The starting design is a 69-residue minibinder that sets three helices against a CdiI immunity protein domain-containing protein from Curtobacterium.

Target sequence: MENNEFFREVAARAPEFKSLLAAEFNYDWELDWPDVESVLVHDLDGASYSENEQYRDELDYLLDALPTEGVADEFFKFVGSGLSPKADLGKSARTWMVELRDRVEKNCAIKEGDAG

Starting binder: PPPPSLPPADRRRAARRRRTPAERLESLFANFLDFLDDYADAAASGLLNPESFARRLARYDERFRAILA

In silico complex, binder last:
Amino acid sequence: MENNEFFREVAARAPEFKSLLAAEFNYDWELDWPDVESVLVHDLDGASYSENEQYRDELDYLLDALPTEGVADEFFKFVGSGLSPKADLGKSARTWMVELRDRVEKNCAIKEGDAG
Amino acid sequence: PPPPSLPPADRRRAARRRRTPAERLESLFANFLDFLDDYADAAASGLLNPESFARRLARYDERFRAILA
């Protein structure tokens, strides 16, 4: 695609989210995980305050950088995610990213009491 | 469509389950090399969280052990 340089730069600015999409949601991810929710519990809710802060900042960046459903869908394909939000969850990639941003923001609020 | 009795997502899952251990290992290894390249870039840019890196590395170890066992 003509956007490969752009997507490469976008992914480089969001290493934790790219790693969630490509490493945890790799092609064979369903061998390790019974569902998407179990991944999110482990990778977001079970992560530290600092990890959730980084996810929040990255998702804020990504939602601005990938302003349409089509561009966000192409980004998921570009990073090689084994997850299709439409096929697996019935949601657009941007809708799901907004939900994740809200989730990690709540996690930050909960975990801030524990931050030193 | 006449052949599939399964929704598209279920057909993809069925195809994934038919992959041989050798195919899974090749795919996982390529995925792991990409992860290491990302780690190098993120570390150089001050963007990679060490706690997350350690957790993901442990997950790769588990996956490799599971395939090779």
């Amino acid at each position: 695609m003509e956007n490969n340089e752009f997507f490469r730069e976008v992914a480089a600015r969001a290493p934790e989210f790219k790693s969630l999409l490509a490493a945890e949601f790799n092609y064979d991810w369903e061998l390790d995980w019974p569902d998407v929710e179990s991944v999110l519990v482990h990778d977001l809710d079970g992560a530290s305050y600092s990890e959730n802060e980084q996810y929040r900042d990255e998702l804020d960046y990504l939602l601005d950088a990938l302003p349409t459903e089509g561009v966000a869908d192409e980004f998921f394909k570009f990073v090689g995610s084994g997850l299709s939000p439409k096929a697996d969850l019935g949601k657009s990639a941007r809708t799901w990213m907004v939900e994740l941003r809200d989730r990690v923001e709540k996690n930050c609020a909960i975990k801030e009491g524990d931050a030193g | 469509p006449p052949p599939p009795s399964l929704p598209p997502a279920d057909r993809r899952r069925a195809a994934r389950r038919r992959r041989t251990p050798a195919e899974r290992l090749e795919s996982l290894f390529a995925n792991f090399l990409d992860f290491l390249d990302d780690y190098a870039d993120a570390a150089a840019s001050g963007l990679l969280n060490p706690e997350s890196f350690a957790r993901r590395l442990a997950r790769y170890d588990e996956r490799f052990r599971a395939i090779l066992a």

Arginines in the binder's first helix and the following loop reach target Y27, D28, E30 and D88. Helix 2 offers D34 and D38 to target K18, while helix 3 lays R55, R56, R59 and R63 across an acidic surface formed by target E24, D32, D43 and E51.

All structures and binding changes here come from a predictive model, not from experiments. Substitutions are always in the binder, and each design is built on and compared with the reference, the best design so far.

## Design 1

What do L48->E and S52->K do? Predicted affinity is far lower. Loop residue L48 has no stable contact, while S52 in helix 3 hydrogen-bonds to target E16 and E51. The model cannot place the altered binder reliably, so contacts cannot explain the drop.

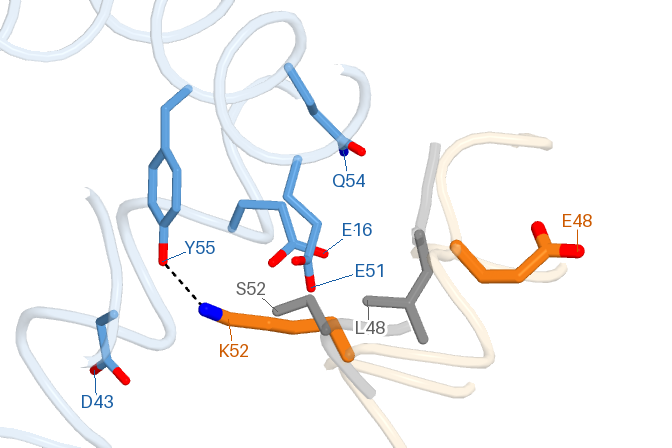
S52->K and L48->E near target E16, D43 and E51, with old side chains gray, new ones orange and target residues blue. In every panel, a dashed line is a polar contact in that particular model; the description keeps to bonds found in a majority of the models.

## Design 2

How does the binder take R24->I and R63->K? The pair is predicted to be tolerated, and the reference stays. In helix 2, I24 keeps the packing against target L31 and adds D28. K63 loses target D32 but holds E24 and the A23 backbone, suggesting that lysine covers much of arginine's role.

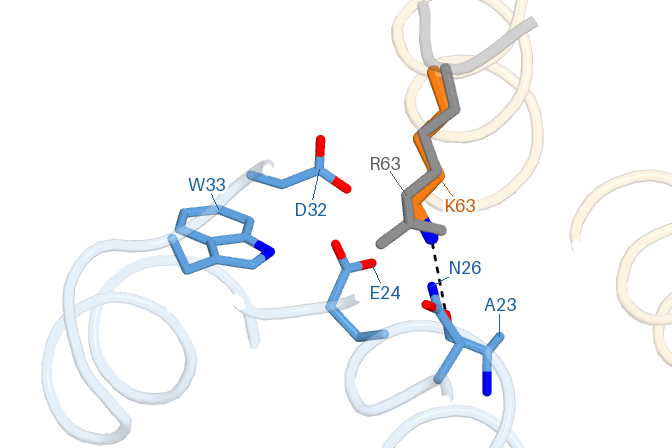
R63->K beside target A23, E24 and D32.

## Design 3

What follows from the aromatic substitutions R16->Y and R59->F? The design is much less likely to bind, by the model. The rings still rest against target Y27 and W33 respectively, but position 16 loses its salt bridge to target E30, and position 59 those to E24 and D32. Packing probably cannot replace these charge pairs.

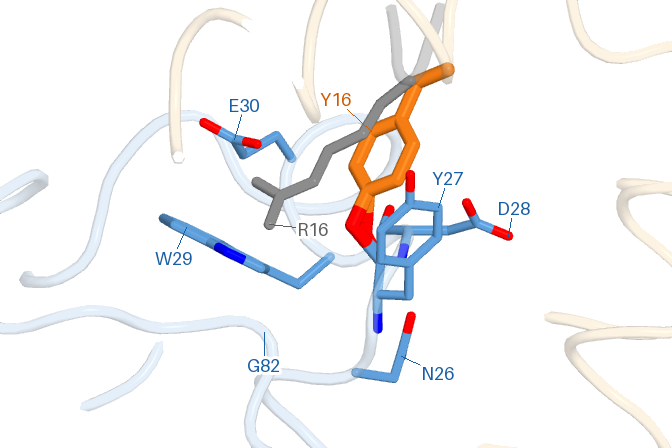
R16->Y among target Y27, E30 and G82.

## Design 4

Where do P50->E and R56->H lead? They are expected to reduce affinity. Position 50 in helix 3 makes no lasting contact either way. R56 bonds with target E16, S19, E24, D43 and Y55, whereas the shorter, mostly neutral histidine only leans on S19, the likely source of the loss.

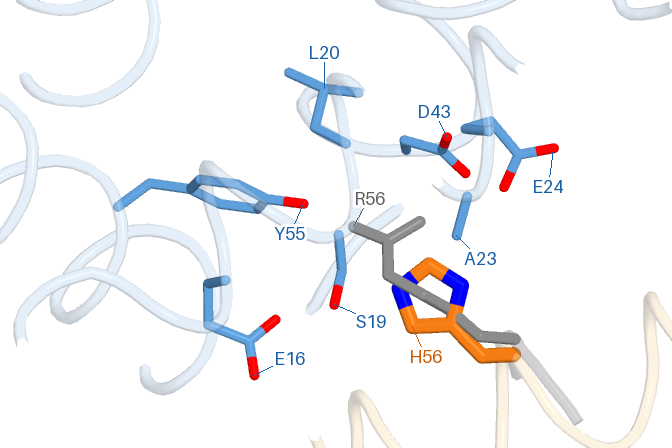
R56->H near target S19, E24, D43 and Y55.

## Design 5

What about N31->T and Y39->Q in helix 2? Predicted affinity is higher, and this becomes the reference. T31 trades a hydrogen bond to the target A22 backbone for packing against A23, which may suit its methyl group. Position 39 stays without a regular partner, and binder R55 gains a salt bridge to target D43. Neither substitution can be credited alone.

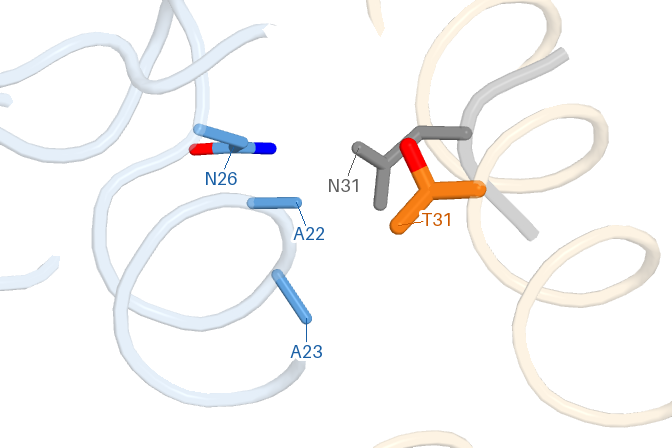
N31->T beside target A22, A23 and N26.

## Design 6

How do two tyrosines, D38->Y and R63->Y, fare? Predicted affinity is about level, so neither is kept. Y38 gives up the salt bridge to target K18 but packs there and hydrogen-bonds to S19. Y63 replaces salt bridges with packing on target E24, D32 and W33 and hydrogen bonds to E24 and W33. The new contacts may offset the lost ones.

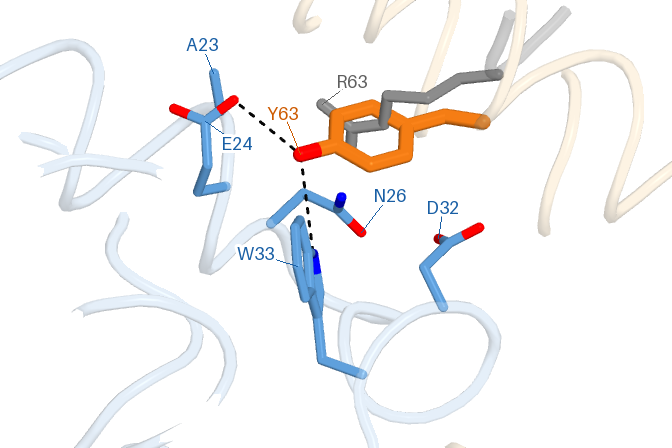
R63->Y with target E24, D32 and W33.

## Design 7

What happens with R12->S and N49->F? They are predicted to be very damaging. S12 drops helix 1's arginine bridge from this position to target D88. In the loop, N49's hydrogen bonds to target S50 and Q54 give way to a ring that only grazes E16. The binder shifts, and its A42 and L47 leave target P15, so the lost polar contacts may help position it.

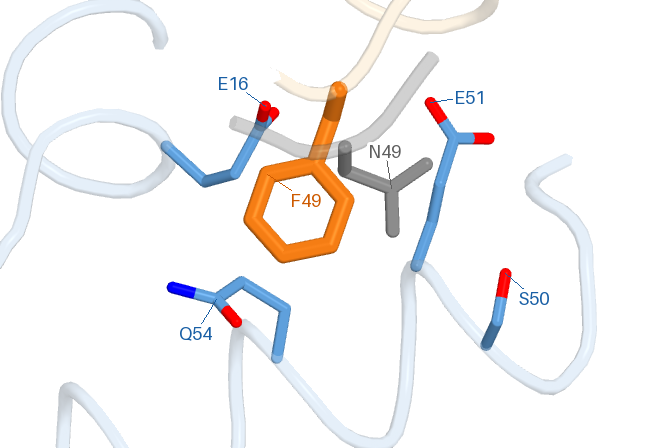
N49->F near target E16, S50 and Q54.

## Design 8

Do P3->L and E51->D change the picture? The design is about as likely to bind, by the model, and the reference stands. Position 3, near the N-terminus, remains uninvolved. Like the glutamate before it, binder D51 hydrogen-bonds to target S48 and packs against target E51, despite their like charges.

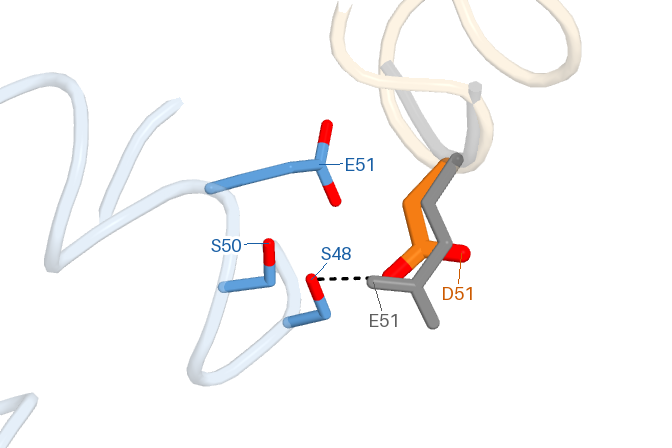
Binder E51->D beside target S48, S50 and E51.

## Design 9

What is the effect of N49->W with R56->L? The design is far inferior by the score. W49 loses the hydrogen bonds to target S50 and Q54. L56 lies against target P15 and E16 but cannot form arginine's salt bridges to E16 and D43, and the binder moves. Hydrophobic side chains seem poorly matched to these polar partners.

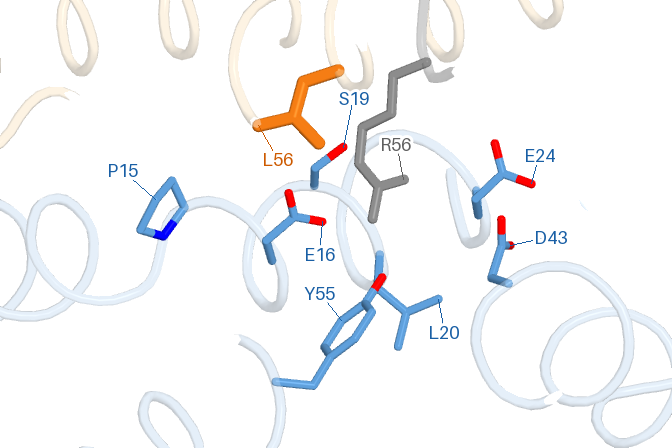
R56->L near target P15, E16 and D43.

## Design 10

What do R17->P and S45->R bring? They are expected to enhance affinity, and both enter the reference. Neither old residue has a steady partner. Loop residue P17 now makes a backbone hydrogen bond to target Y27, and R45 in helix 2 pairs with target E9 and packs against A12. A stiffer loop, the added charge pair or both could be responsible.

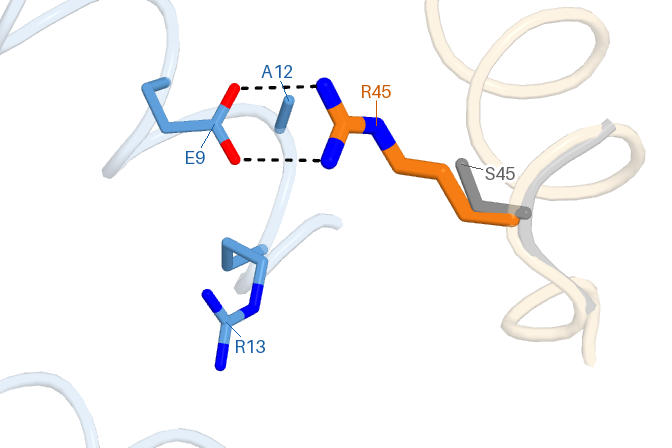
S45->R with target E9, A12 and R13.

## Design 11

How do R19->M and R55->H compare with the reference? Predicted affinity is much lower. M19 still lies against target Y27 but loses the salt bridge to D28. H55 has only a hydrogen bond to target E51, where arginine bridges D43 and E51. Removing positive charge from these acids probably explains the result.

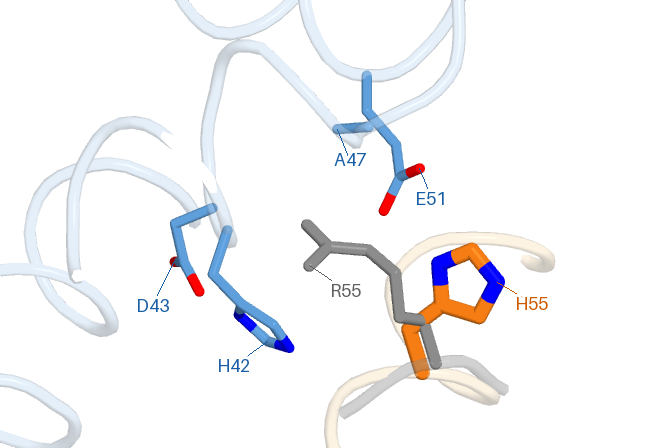
R55->H near target D43, A47 and E51.

## Design 12

And R24->T with R56->N? This pair is predicted to be strongly damaging. T24 exchanges packing on target D28 and L31 for a hydrogen bond to D28. N56 hydrogen-bonds to target E16 and S19, but the salt bridges to E16 and D43 vanish and the binder is displaced. Hydrogen bonds alone appear insufficient.

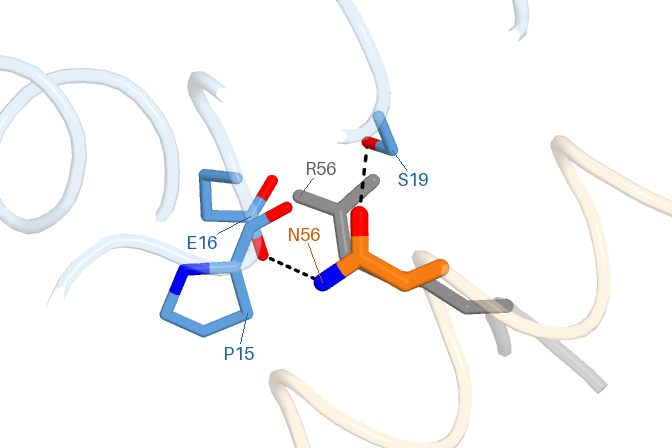
R56->N near target P15, E16 and S19, with the old binder overlaid on the new pose.

## Design 13

What comes of S52->H and R55->N? The design is less likely to bind, by the model. H52 packs against target E16 and E51 without serine's hydrogen bond to E16. N55 hydrogen-bonds to target E51 but forfeits the salt bridges to D43 and E51, plausibly the greater cost.

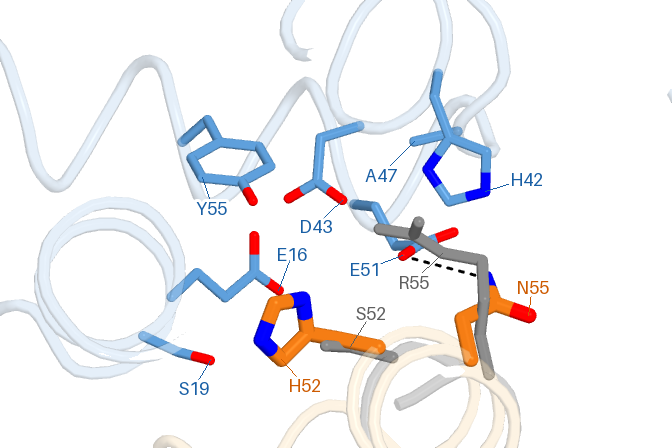
R55->N and S52->H among target E16, D43 and E51.

## Design 14

How does added positive charge from E51->R and Y60->K play out? It is expected to reduce affinity sharply. Binder R51 loses the hydrogen bond to target S48 and meets target E51 without forming a salt bridge. Position 60 in helix 3 only brushes target A23 either way, and binder R59 loses its bridge to target D32. These changes do not clearly explain so large a drop.

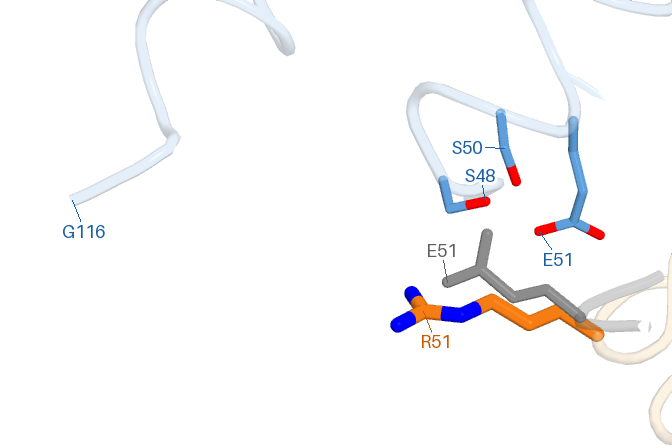
Binder E51->R near target S48, S50 and E51.

## Design 15

What do R13->Y and L47->D change? The design is inferior by the score. In helix 1, Y13 loses the salt bridges to target E30 and D88. In the loop, D47 abandons leucine's packing on target R13 and P15, and nearby binder R45 lets go of target E9. A short acid probably suits that packing site poorly.

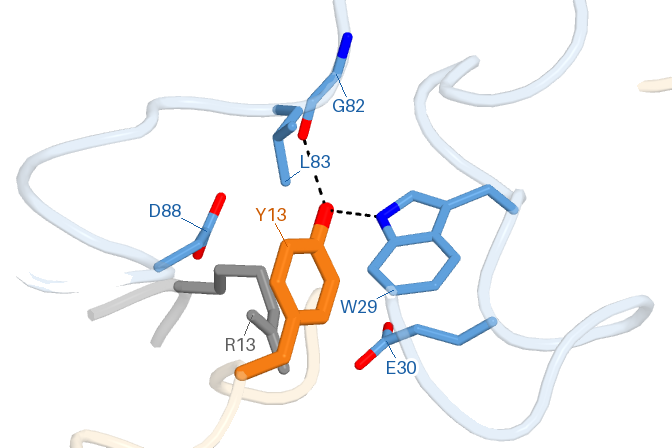
Binder R13->Y near target E30 and D88, with the old binder overlaid on the new pose.

## Design 16

What if D38->E accompanies R56->H? Predicted affinity is far lower. In the reference, D38 pairs with target K18 and R56 with target E16 and D43, but the new complex is too uncertain to read. Both designs containing H56 fall behind, which suggests it contributes, while the part played by E38 is unresolved.

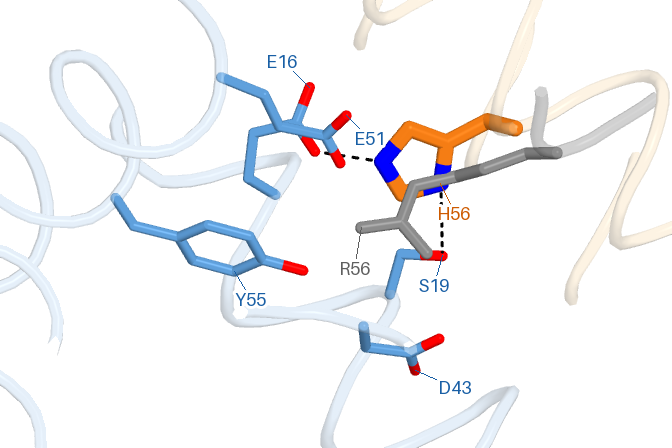
R56->H with target E16, S19 and D43.

## Design 17

How do S52->K and R55->N work together? They are predicted to be damaging. K52 loses serine's hydrogen bond to target E16 but takes over the salt bridges to D43 and E51, while N55 only hydrogen-bonds to target E51. Supplying the charge from a neighbouring helical turn apparently does not replace R55.

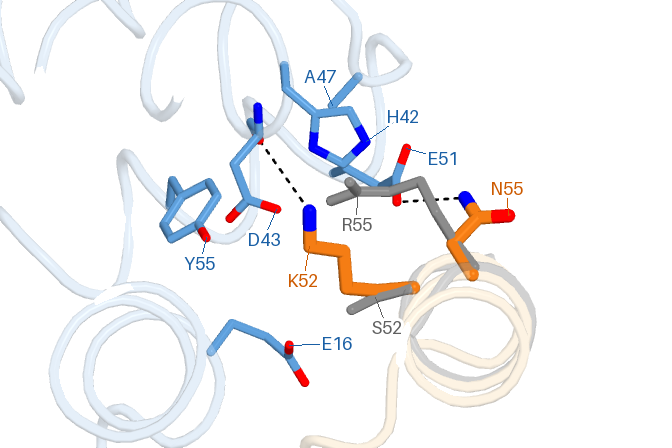
S52->K and R55->N among target E16, D43, E51 and Y55.

## What the predictions favor

The best design is design 10, carrying R17->P, N31->T, Y39->Q and S45->R. Its predicted affinity is far higher than the starting design's, and its interface is modelled with confidence.

Final binder: PPPPSLPPADRRRAARPRRTPAERLESLFATFLDFLDDQADAAARGLLNPESFARRLARYDERFRAILA

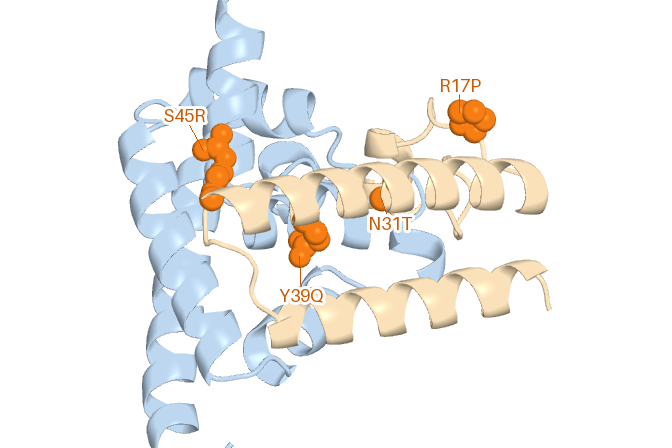
The whole final complex, with the target pale blue, the binder pale orange and side chains that differ from the start as orange spheres.

The predictions favor long, positive side chains placed against the target's acids. The evidence is strongest for binder R55 and R56, facing target E16, D43 and E51: every design replacing either falls behind. Binder R13, R16, R19 and R59 also appear worth keeping, though paired substitutions leave their individual shares uncertain.

Around these arginines, the favored binder has a hydrophobic L47 on target P15, a polar N49 at target S50 and Q54, a small S52 by target E16, and acidic D34 and D38 at target K18. T31 with Q39, and P17 with R45, are predicted to be advantageous as pairs. Binder positions 24, 38 and 63 accept some alternatives that preserve contact, and position 51 accepts either acid.

The predictions argue against stripping charge from the central arginines, putting aromatic rings at position 49 or an acid at 47, and assuming that extra positive charge helps wherever it goes.